Minibinder variants against a bacterial AB hydrolase-1 domain-containing protein

The binder covers a helical patch on its target, a bacterial AB hydrolase-1 domain-containing protein. This surface is mostly aromatic and aliphatic: a tryptophan, two tyrosines, two leucines and an isoleucine, along with an asparagine and a lysine. The 66-residue minibinder lays two helices against it. All structures and outcomes here are computed predictions, not measurements, and real binding may differ.

Target sequence: MKILVNGIELFYEISGQGRPLILVHGNGEDHHIFDALVAKLKNHYTCYCVDSRGHGLSSSVAVYSYQSMAEDIIEFIKSLKLSEVAYYGFSDGGIVGLLVASQSKLIKYLMISGANADPDGLKNWAYYLMKIQYYLKKDVKIKMMLEQPHINEYQLAKITAKTLILVGSDDMIKESHTLYLAHNISGSQLMILPNENHSSYIINSAKLAPIILAFLKVA

Starting binder sequence: MKTTIRVTLKSPDIPPEDLAVVGILIAVFLNIAENGTEEERRATEELVKEIASDLGVTVEFVYEDD

Folding the sequences together gives this model.
């Protein structure tokens, strides 16, 4: 399905019934990374799997920012008149979730995996590997990851959504930066998944399903 | 042309994963030196030196005719 938001067509897939759950993928990906997860969640929630601008079946633009992607999600929620929204974001999708929740009260439950508030929150090897990739490919979406976001503690403190922060023990996010997120988002829960890397429990995996169901059921 | 690449660690405590990135970067340089233009080679050399320095590694390139 497609919807016009902020002058672009945003593609999304709907599955299941119940309260709305929005799922947003990472850099260079599309909604299909969630196929295994949605197969488990659609029995409990109406899953909205969104292709971010420049990804999958959504419109491309010349310049990318996490802020414009966040504005797309805000207008998506408003245009579909969704209420009691749960949001799950992976990587870039997690950064988008942080911005949406810091700038509005549209999200009641926020769940993020492998997200950073600043590029200096990435481990050195991850940051410089992306820098090499950008040198080789000149991909503007990689440029976005190298230069953005810059979400300070004041912005994080505006988040009133009930928040779950997920990282793998072998993820690309500095441990100090994960703690920084958890300390500045009031009442947030932090879960460090042993022996998981950045994507191993997310892309084509249903490992998140019991975690998400438990978090949303208790909420 | 013969290229010697000298790698010097600025300290003994550089994380292995950071050293691995320097290794990948040198491999990228070697591929470009074999298959790319002189302009690409020079640009890649500067990138290697910059990133390696940021990771605590000095990389030097010495070029000889053979």
């Amino acid at each position: 399905m497609k919807i016009l938001v902020n002058g672009i067509e945003l593609f999304y897939e709907i599955s299941g019934q119940g309260r709305p759950l929005i799922l947003v993928h990472g850099n260079g990906e599309d909604h299909h990374i969630f196929d295994a997860l949605v197969a488990k969640l659609k029995n409990h929630y109406t899953c909205y799997c969104v292709d971010s601008r420049g990804h999958g079946l959504s419109s491309s633009v010349a310049v990318y920012s996490y802020q414009s992607m966040a504005e797309d999600i805000i207008e998506f929620i408003k245009s579909l008149k969704l209420s009691e929204v749960a949001y799950y974001g992976f990587s870039d999708g997690g950064i988008v979730g942080l911005l949406v929740a810091s700038q509005s009260k549209l999200i009641k439950y926020l769940m993020i995996s492998g997200a950073n508030a600043d590029p200096d929150g990435l481990k050195n090897w991850a940051y410089y590997l992306m820098k090499i990739q950008y040198y080789l490919k000149k991909d503007v979406k990689i440029k976005m990851m190298l230069e953005q976001p810059h979400i300070n503690e004041y912005q994080l403190a505006k988040i009133t959504a009930k928040t779950l922060i997920l990282v793998g023990s072998d993820d690309m996010i500095k441990e100090s930066h994960t703690l920084y997120l958890a300390h500045n988002i009031s009442g947030s829960q932090l879960m460090i998944l042993p022996n998981e890397n950045h994507s191993s429990y997310i892309i084509n995996s249903a490992k998140l399903a019991p975690i998400i169901l438990a978090f949303l059921k208790v909420a | 042309m013969k290229t010697t690449i000298r790698v010097t660690l600025k300290s003994p405590d550089i994380p292995p994963e950071d050293l691995a990135v320097v290794g990948i970067l040198i491999a990228v340089f070697l591929n470009i030196a074999e298959n790319g233009t002189e302009e690409e080679r020079r640009a890649t050399e500067e990138l290697v030196k910059e990133i390696a320095s940021d990771l605590g590694v000095t990389v030097e390139f010495v070029y000889e005719d053979d």

On helix 1 of the starting binder, Glu17 rests against target Trp125, Val21 against Trp125 and Tyr128, Leu25 against Ile132, and Val28 against Leu136. On helix 2, Thr44 and Leu47 meet target Tyr135, with Thr44 also hydrogen bonding to it. Binder Glu50 forms a salt bridge with target Lys131, and binder Ile51 lies against that lysine and Tyr128. Binder Asp54 hydrogen bonds to target Tyr128, while binder Leu55 touches target Asn124 and Tyr128.

Each design makes one swap in the working design, meaning the best so far, and is compared with it. The starting sequence is the first working design.

Design 1. Flagging p.Val21Leu: predicted to be far looser than the working design. Binder Val21, on helix 1, sits against the rings of target Trp125 and Tyr128. With leucine there, the binder cannot be placed reliably on the target. Leucine is also hydrophobic but reaches farther, so the space beside these rings may suit only a compact side chain. Val21 stays.

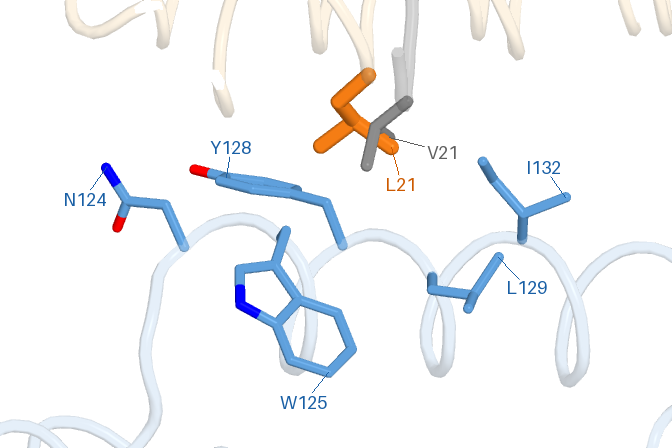
Close-up of p.Val21Leu, with the old side chain in gray, the new one in orange, and target Asn124, Trp125, Tyr128, Leu129 and Ile132 in blue. The close-ups each come from a single predicted structure, whose polar contacts are dashed; the discussion ignores those that don't recur across predictions.

Design 2. The complex formed by the target and the binder bearing p.Leu55Asn is predicted to be much looser than with the working design. On helix 2, binder Leu55 covers target Asn124 and Tyr128, whereas the asparagine variant has no dependable binding position. An amide is probably a poor substitute for a hydrocarbon surface against the tyrosine ring.

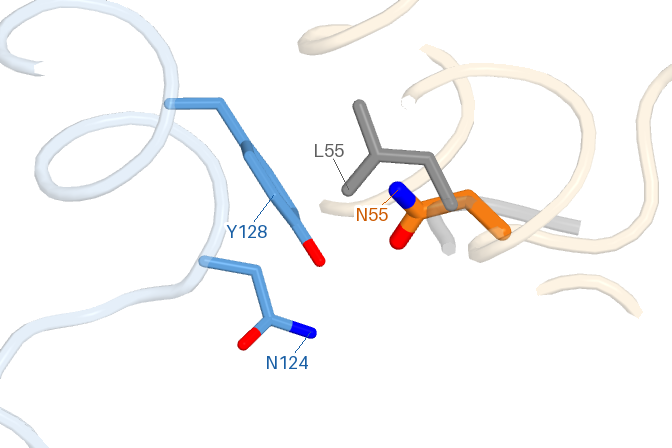
The p.Leu55Asn swap beside target Asn124 and Tyr128.

Design 3. After p.Asp18Ser, the binder is expected to show a large loss in affinity relative to the working design. Asp18, on binder helix 1, only grazes target Asn124 and Trp125, yet serine leaves the whole arrangement uncertain. Such light contact does not explain so large an effect, although the charge or reach of the carboxylate may matter.

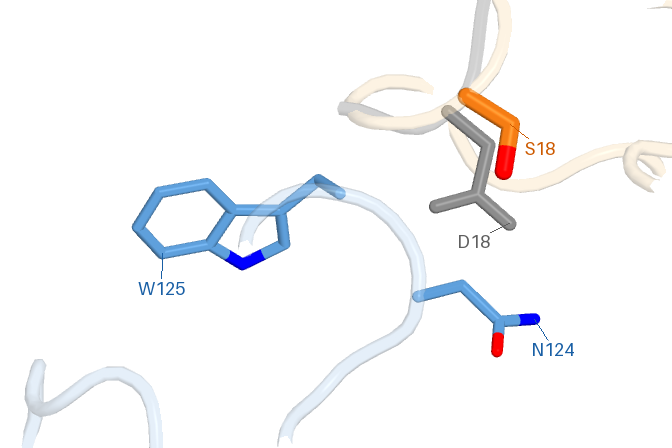
The p.Asp18Ser variant laid onto the earlier design's pose, with target Asn124 and Trp125.

Design 4. Flagging p.Leu47Phe: modelled as far tighter than the working design. On binder helix 2, Leu47 reaches only target Tyr135, while phenylalanine spans both Ile132 and Tyr135. Elsewhere, binder Asp18 gains a hydrogen bond to the backbone of target Trp125. The broad, nonpolar ring plausibly fills the space between two target side chains about a helical turn apart. The swap is carried forward into the working design.

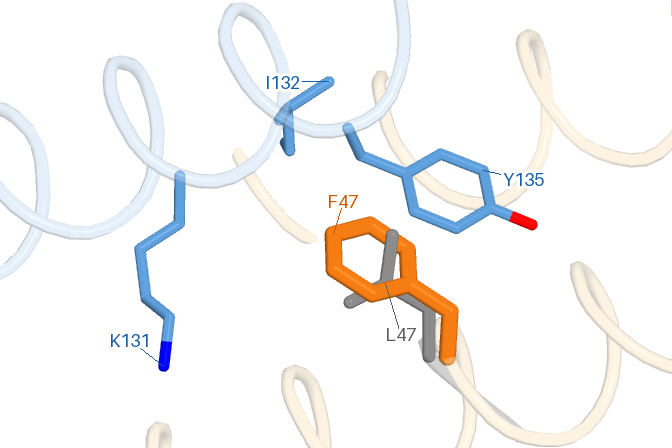
The p.Leu47Phe swap with target Lys131, Ile132 and Tyr135.

Design 5. With the binder bearing p.Leu55Trp, the complex is computed to be much looser than with the working design. Binder Leu55 lies against target Tyr128 at this stage, and tryptophan yields no trustworthy model of the complex. The indole may be too bulky for the site, which suggests that hydrophobic character alone is not enough.

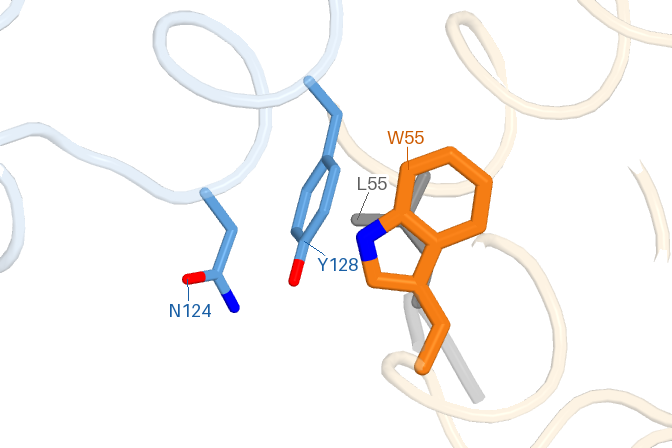
The p.Leu55Trp swap next to target Asn124 and Tyr128.

Design 6. After p.Leu25Gly, the binder is predicted to gain affinity over the working design. Leu25, on binder helix 1, presses against target Ile132, which glycine hardly reaches. Other contacts shift: binder Val21 picks up target Leu129, binder Phe47 picks up target Lys131, and binder Ile51 trades target Lys131 for Ile132. Glycine usually costs helix stability, but removing the leucine may let its neighbours settle more closely onto the target. The working design now carries Gly25 and Phe47.

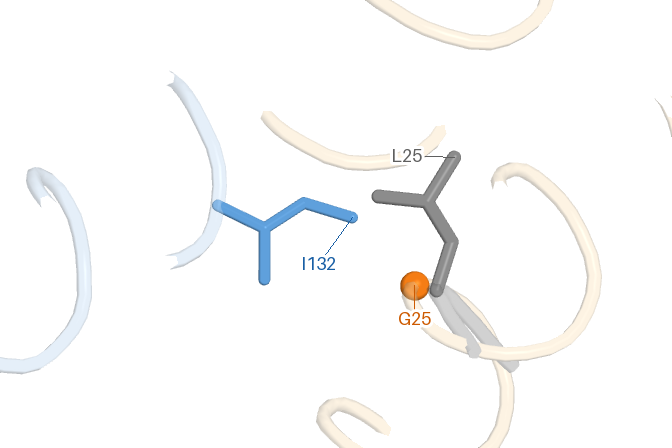
The p.Leu25Gly swap with target Ile132.

Design 7. Flagging p.Gly23Ala: expected to be looser than the working design. Neither residue at this position on binder helix 1 keeps a steady contact with the target, but the adjacent Ile24 loses its contact with target Ile132. The effect seems indirect, perhaps because the added methyl group nudges the helix. Gly23 stays.

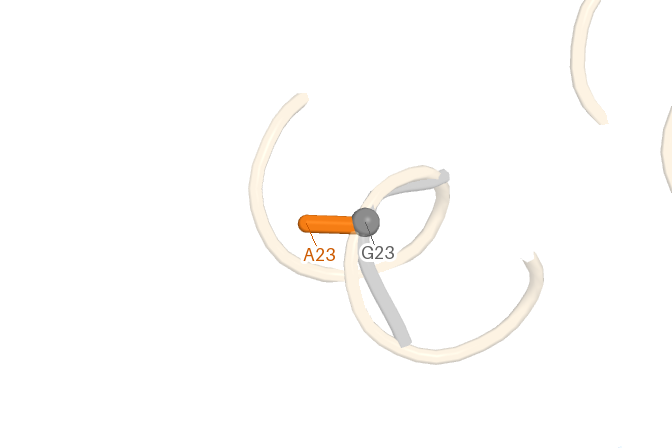
The p.Gly23Ala swap, with no target residue close enough to be drawn.

Design 8. The complex between the target and the p.Phe47Asp binder is predicted to be far looser than with the working design. Binder Phe47 now lies across target Lys131, Ile132 and Tyr135, and with aspartate no convincing placement emerges. A short, charged side chain probably cannot replace that nonpolar surface, even with a lysine nearby.

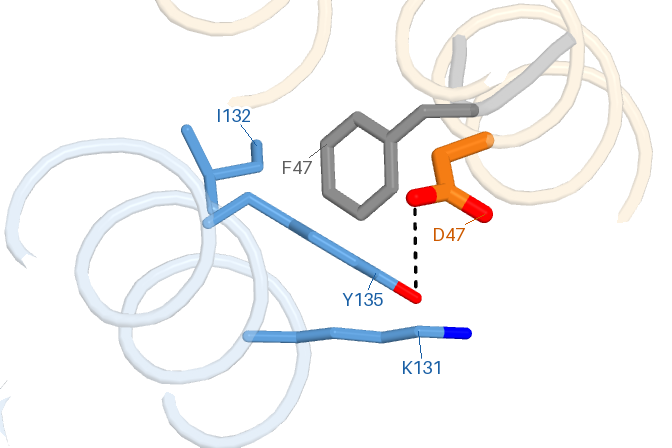
The p.Phe47Asp swap beside target Lys131, Ile132 and Tyr135.

Design 9. After p.Phe47Val, the binder is expected to lose affinity relative to the working design. Valine keeps the contact with target Tyr135 but gives up Lys131 and Ile132. It is suitably nonpolar, yet apparently too short to bridge all three residues.

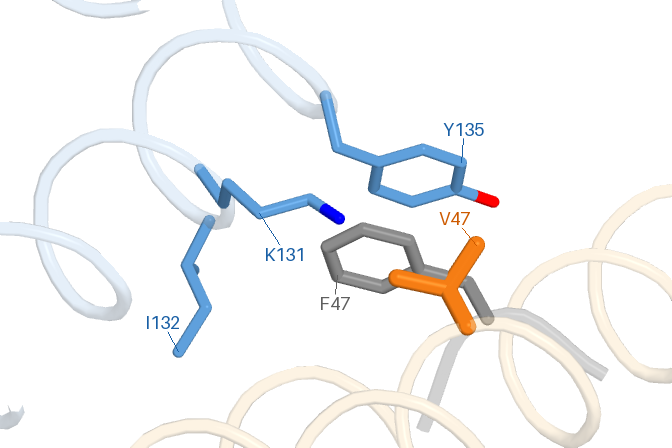
The p.Phe47Val swap with target Lys131, Ile132 and Tyr135.

Design 10. Flagging p.Leu55Phe: computed to be much looser than the working design. Phenylalanine touches target Asn124 and Tyr128, as leucine does. The losses appear on binder helix 1, where Asp18 gives up its hydrogen bond to the target Trp125 backbone and Val21 parts from target Leu129. The larger ring may fit only by shifting the binder, at a cost to contacts elsewhere.

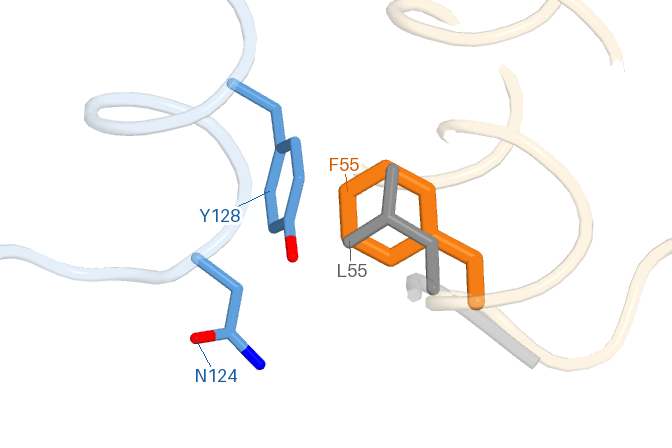
The p.Leu55Phe swap alongside target Asn124 and Tyr128.

Design 11. The complex formed with the binder bearing p.Glu17Pro is modelled as looser than with the working design. Both residues touch target Trp125 from early in helix 1, but with proline, binder Ile24 no longer meets target Ile132. Proline restricts the backbone and may alter how the rest of the helix lies.

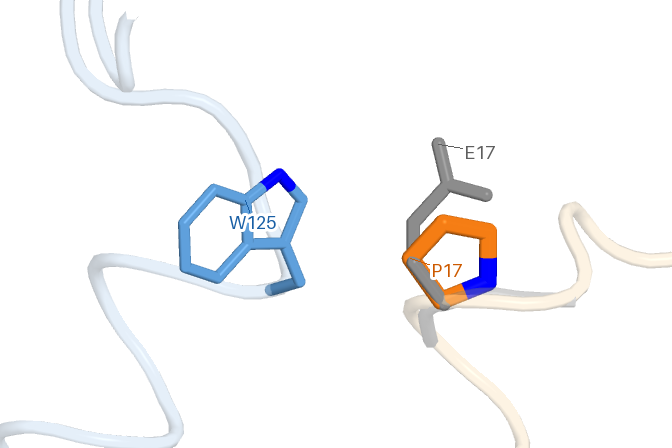
The p.Glu17Pro swap next to target Trp125.

Design 12. After p.Leu55Glu, predicted affinity falls far below that of the working design. Leucine's contacts with target Asn124 and Tyr128 give way to a complex too uncertain to interpret. A carboxylate is probably costly to shield from water against the tyrosine ring. Leu55 stays.

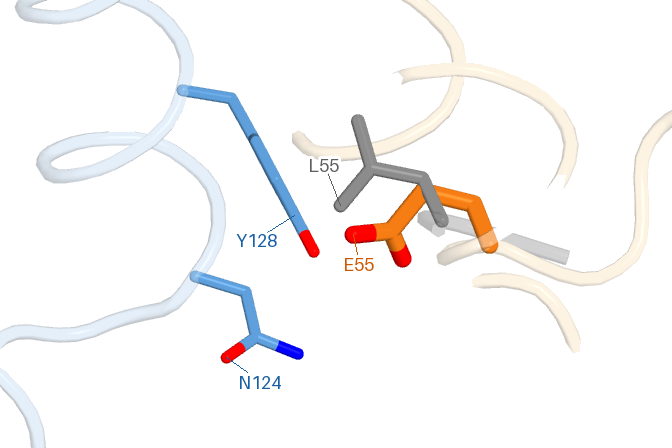
The p.Leu55Glu swap with target Asn124 and Tyr128.

Design 13. Flagging p.Phe47Tyr: predicted to be far looser than the working design. Tyrosine still lies against target Lys131 and Tyr135, and it adds a hydrogen bond to the Lys131 backbone. However, both it and binder Ile24 lose target Ile132. Satisfying the hydroxyl may draw the ring away from the isoleucine, and the new bond does not appear to repay the lost packing.

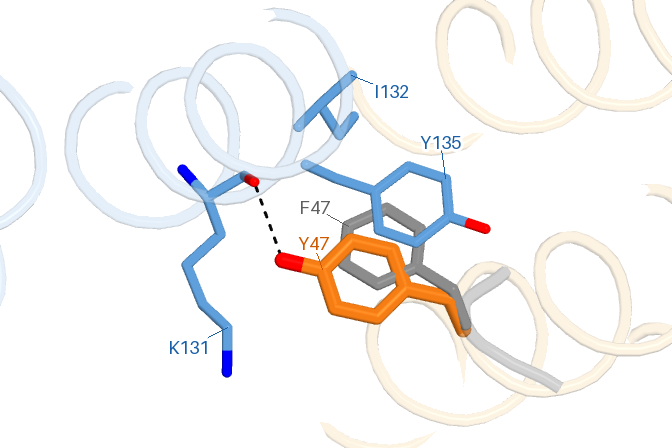
The p.Phe47Tyr swap alongside target Lys131, Ile132 and Tyr135.

Design 14. The target's complex with the p.Phe47Gln binder is expected to be much looser than with the working design. Of the ring's three target partners, glutamine retains only Tyr135. It has length, but its flexible chain and polar tip probably make a poor cover for target Ile132 and the hydrocarbon stem of Lys131.

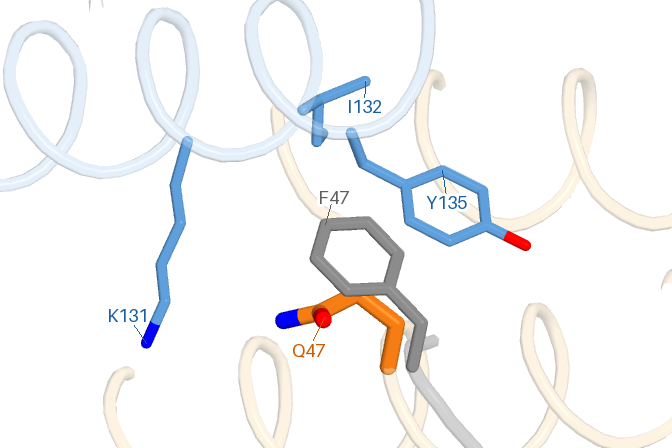
The p.Phe47Gln swap next to target Lys131, Ile132 and Tyr135.

Design 15. After p.Asp18Tyr, the binder shows a large loss in computed affinity relative to the working design. Aspartate's hydrogen bond to the target Trp125 backbone is replaced by one to Asn124, along with packing against both residues. The added contact evidently does not compensate. A small carboxylate may be especially suited to the backbone near the start of the target helix, which would also fit the serine result.

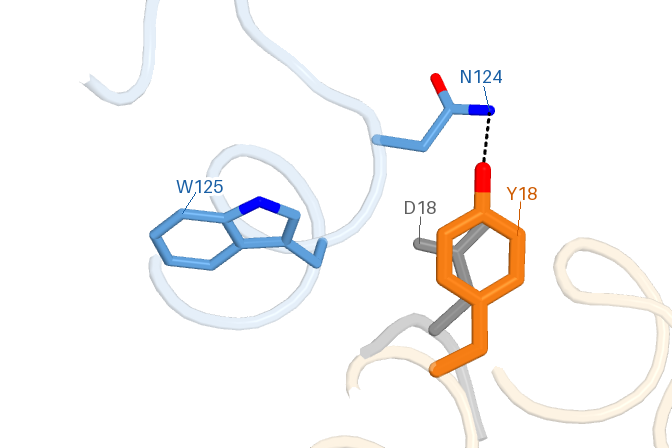
The p.Asp18Tyr swap with target Asn124 and Trp125.

Design 16. Flagging p.Phe47His: modelled as looser than the working design. Histidine stays against target Tyr135 but misses Lys131 and Ile132. Its flat ring may mimic phenylalanine in part, while being too small and polar to cover the same surface.

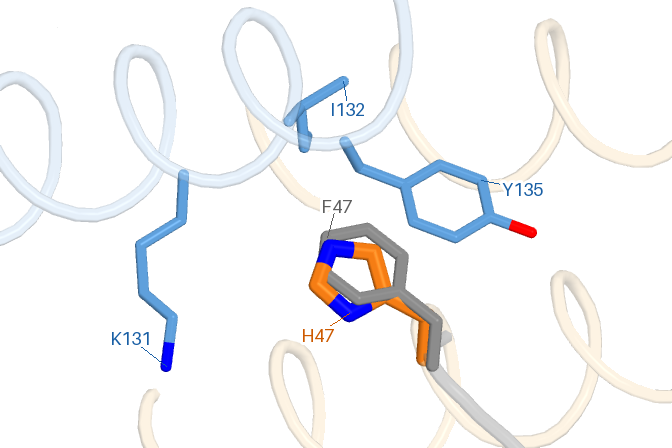
The p.Phe47His swap beside target Lys131, Ile132 and Tyr135.

Design 17. With the binder bearing p.Phe47Ile, the complex is predicted to be far looser than with the working design. Isoleucine also holds only target Tyr135, which suggests that a branched aliphatic group cannot match the ring's span. The contacts do not explain why it fares worse than valine. Phe47 stays.

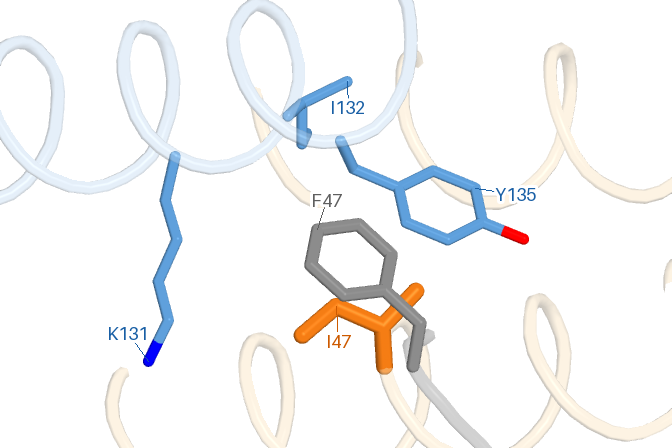
The p.Phe47Ile swap with target Lys131, Ile132 and Tyr135.

Design 18. After p.Glu17Ala, the binder is expected to have about the same affinity as the working design. Alanine touches target Trp125 as glutamate does, so this contact probably depends on atoms near the backbone more than on the charge. The swap is not carried forward.

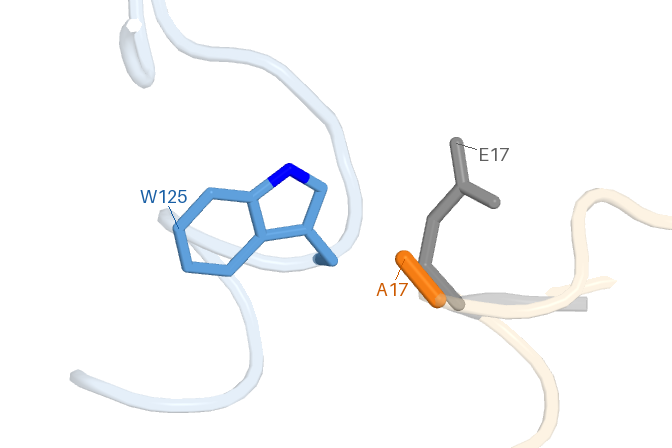
The p.Glu17Ala swap beside target Trp125.

The best design overall is design 6, which combines p.Leu47Phe and p.Leu25Gly. It is predicted to bind far more tightly than the starting binder, and its interface is modelled with confidence.

Final binder sequence: MKTTIRVTLKSPDIPPEDLAVVGIGIAVFLNIAENGTEEERRATEEFVKEIASDLGVTVEFVYEDD

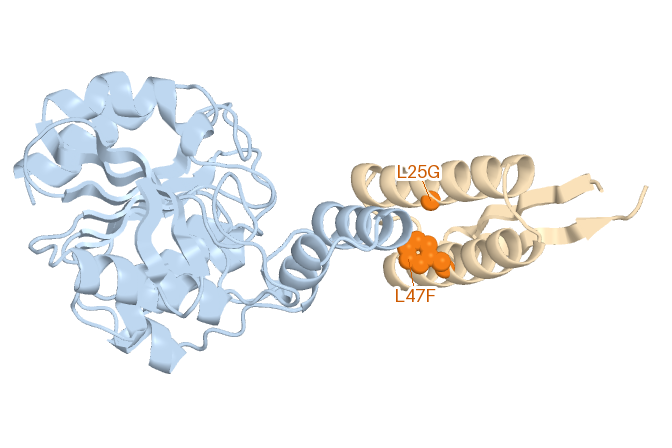
The whole final complex, with the target in pale blue, the binder in pale orange, and the changes p.Leu25Gly and p.Leu47Phe as orange spheres.

Against this target, the predictions favor a closely fitted nonpolar face with a few hydrogen bonds around it. On binder helix 2, position 47 does best with phenylalanine, the only residue tried that covers both target Ile132 and Tyr135. Position 55 favors leucine against target Tyr128, with polar, charged and aromatic replacements all far behind. On binder helix 1, the preferences are aspartate at 18 for the target Trp125 backbone, valine over leucine at 21, and glycine over leucine at 25 and over alanine at 23. Position 17 accepts glutamate or alanine.

The rest of the modelled interface comes from binder Ile24 and Ile51 on target Ile132, binder Val28 on target Leu136, and hydrogen bonds from binder Thr44 and Asp54 to target Tyr135 and Tyr128, respectively. No swap tests these positions. In the binder, the predictions argue against proline at 17, extra bulk at 18, 21, 23, 25 or 55, and any smaller or more polar side chain at 47, even one that adds a hydrogen bond.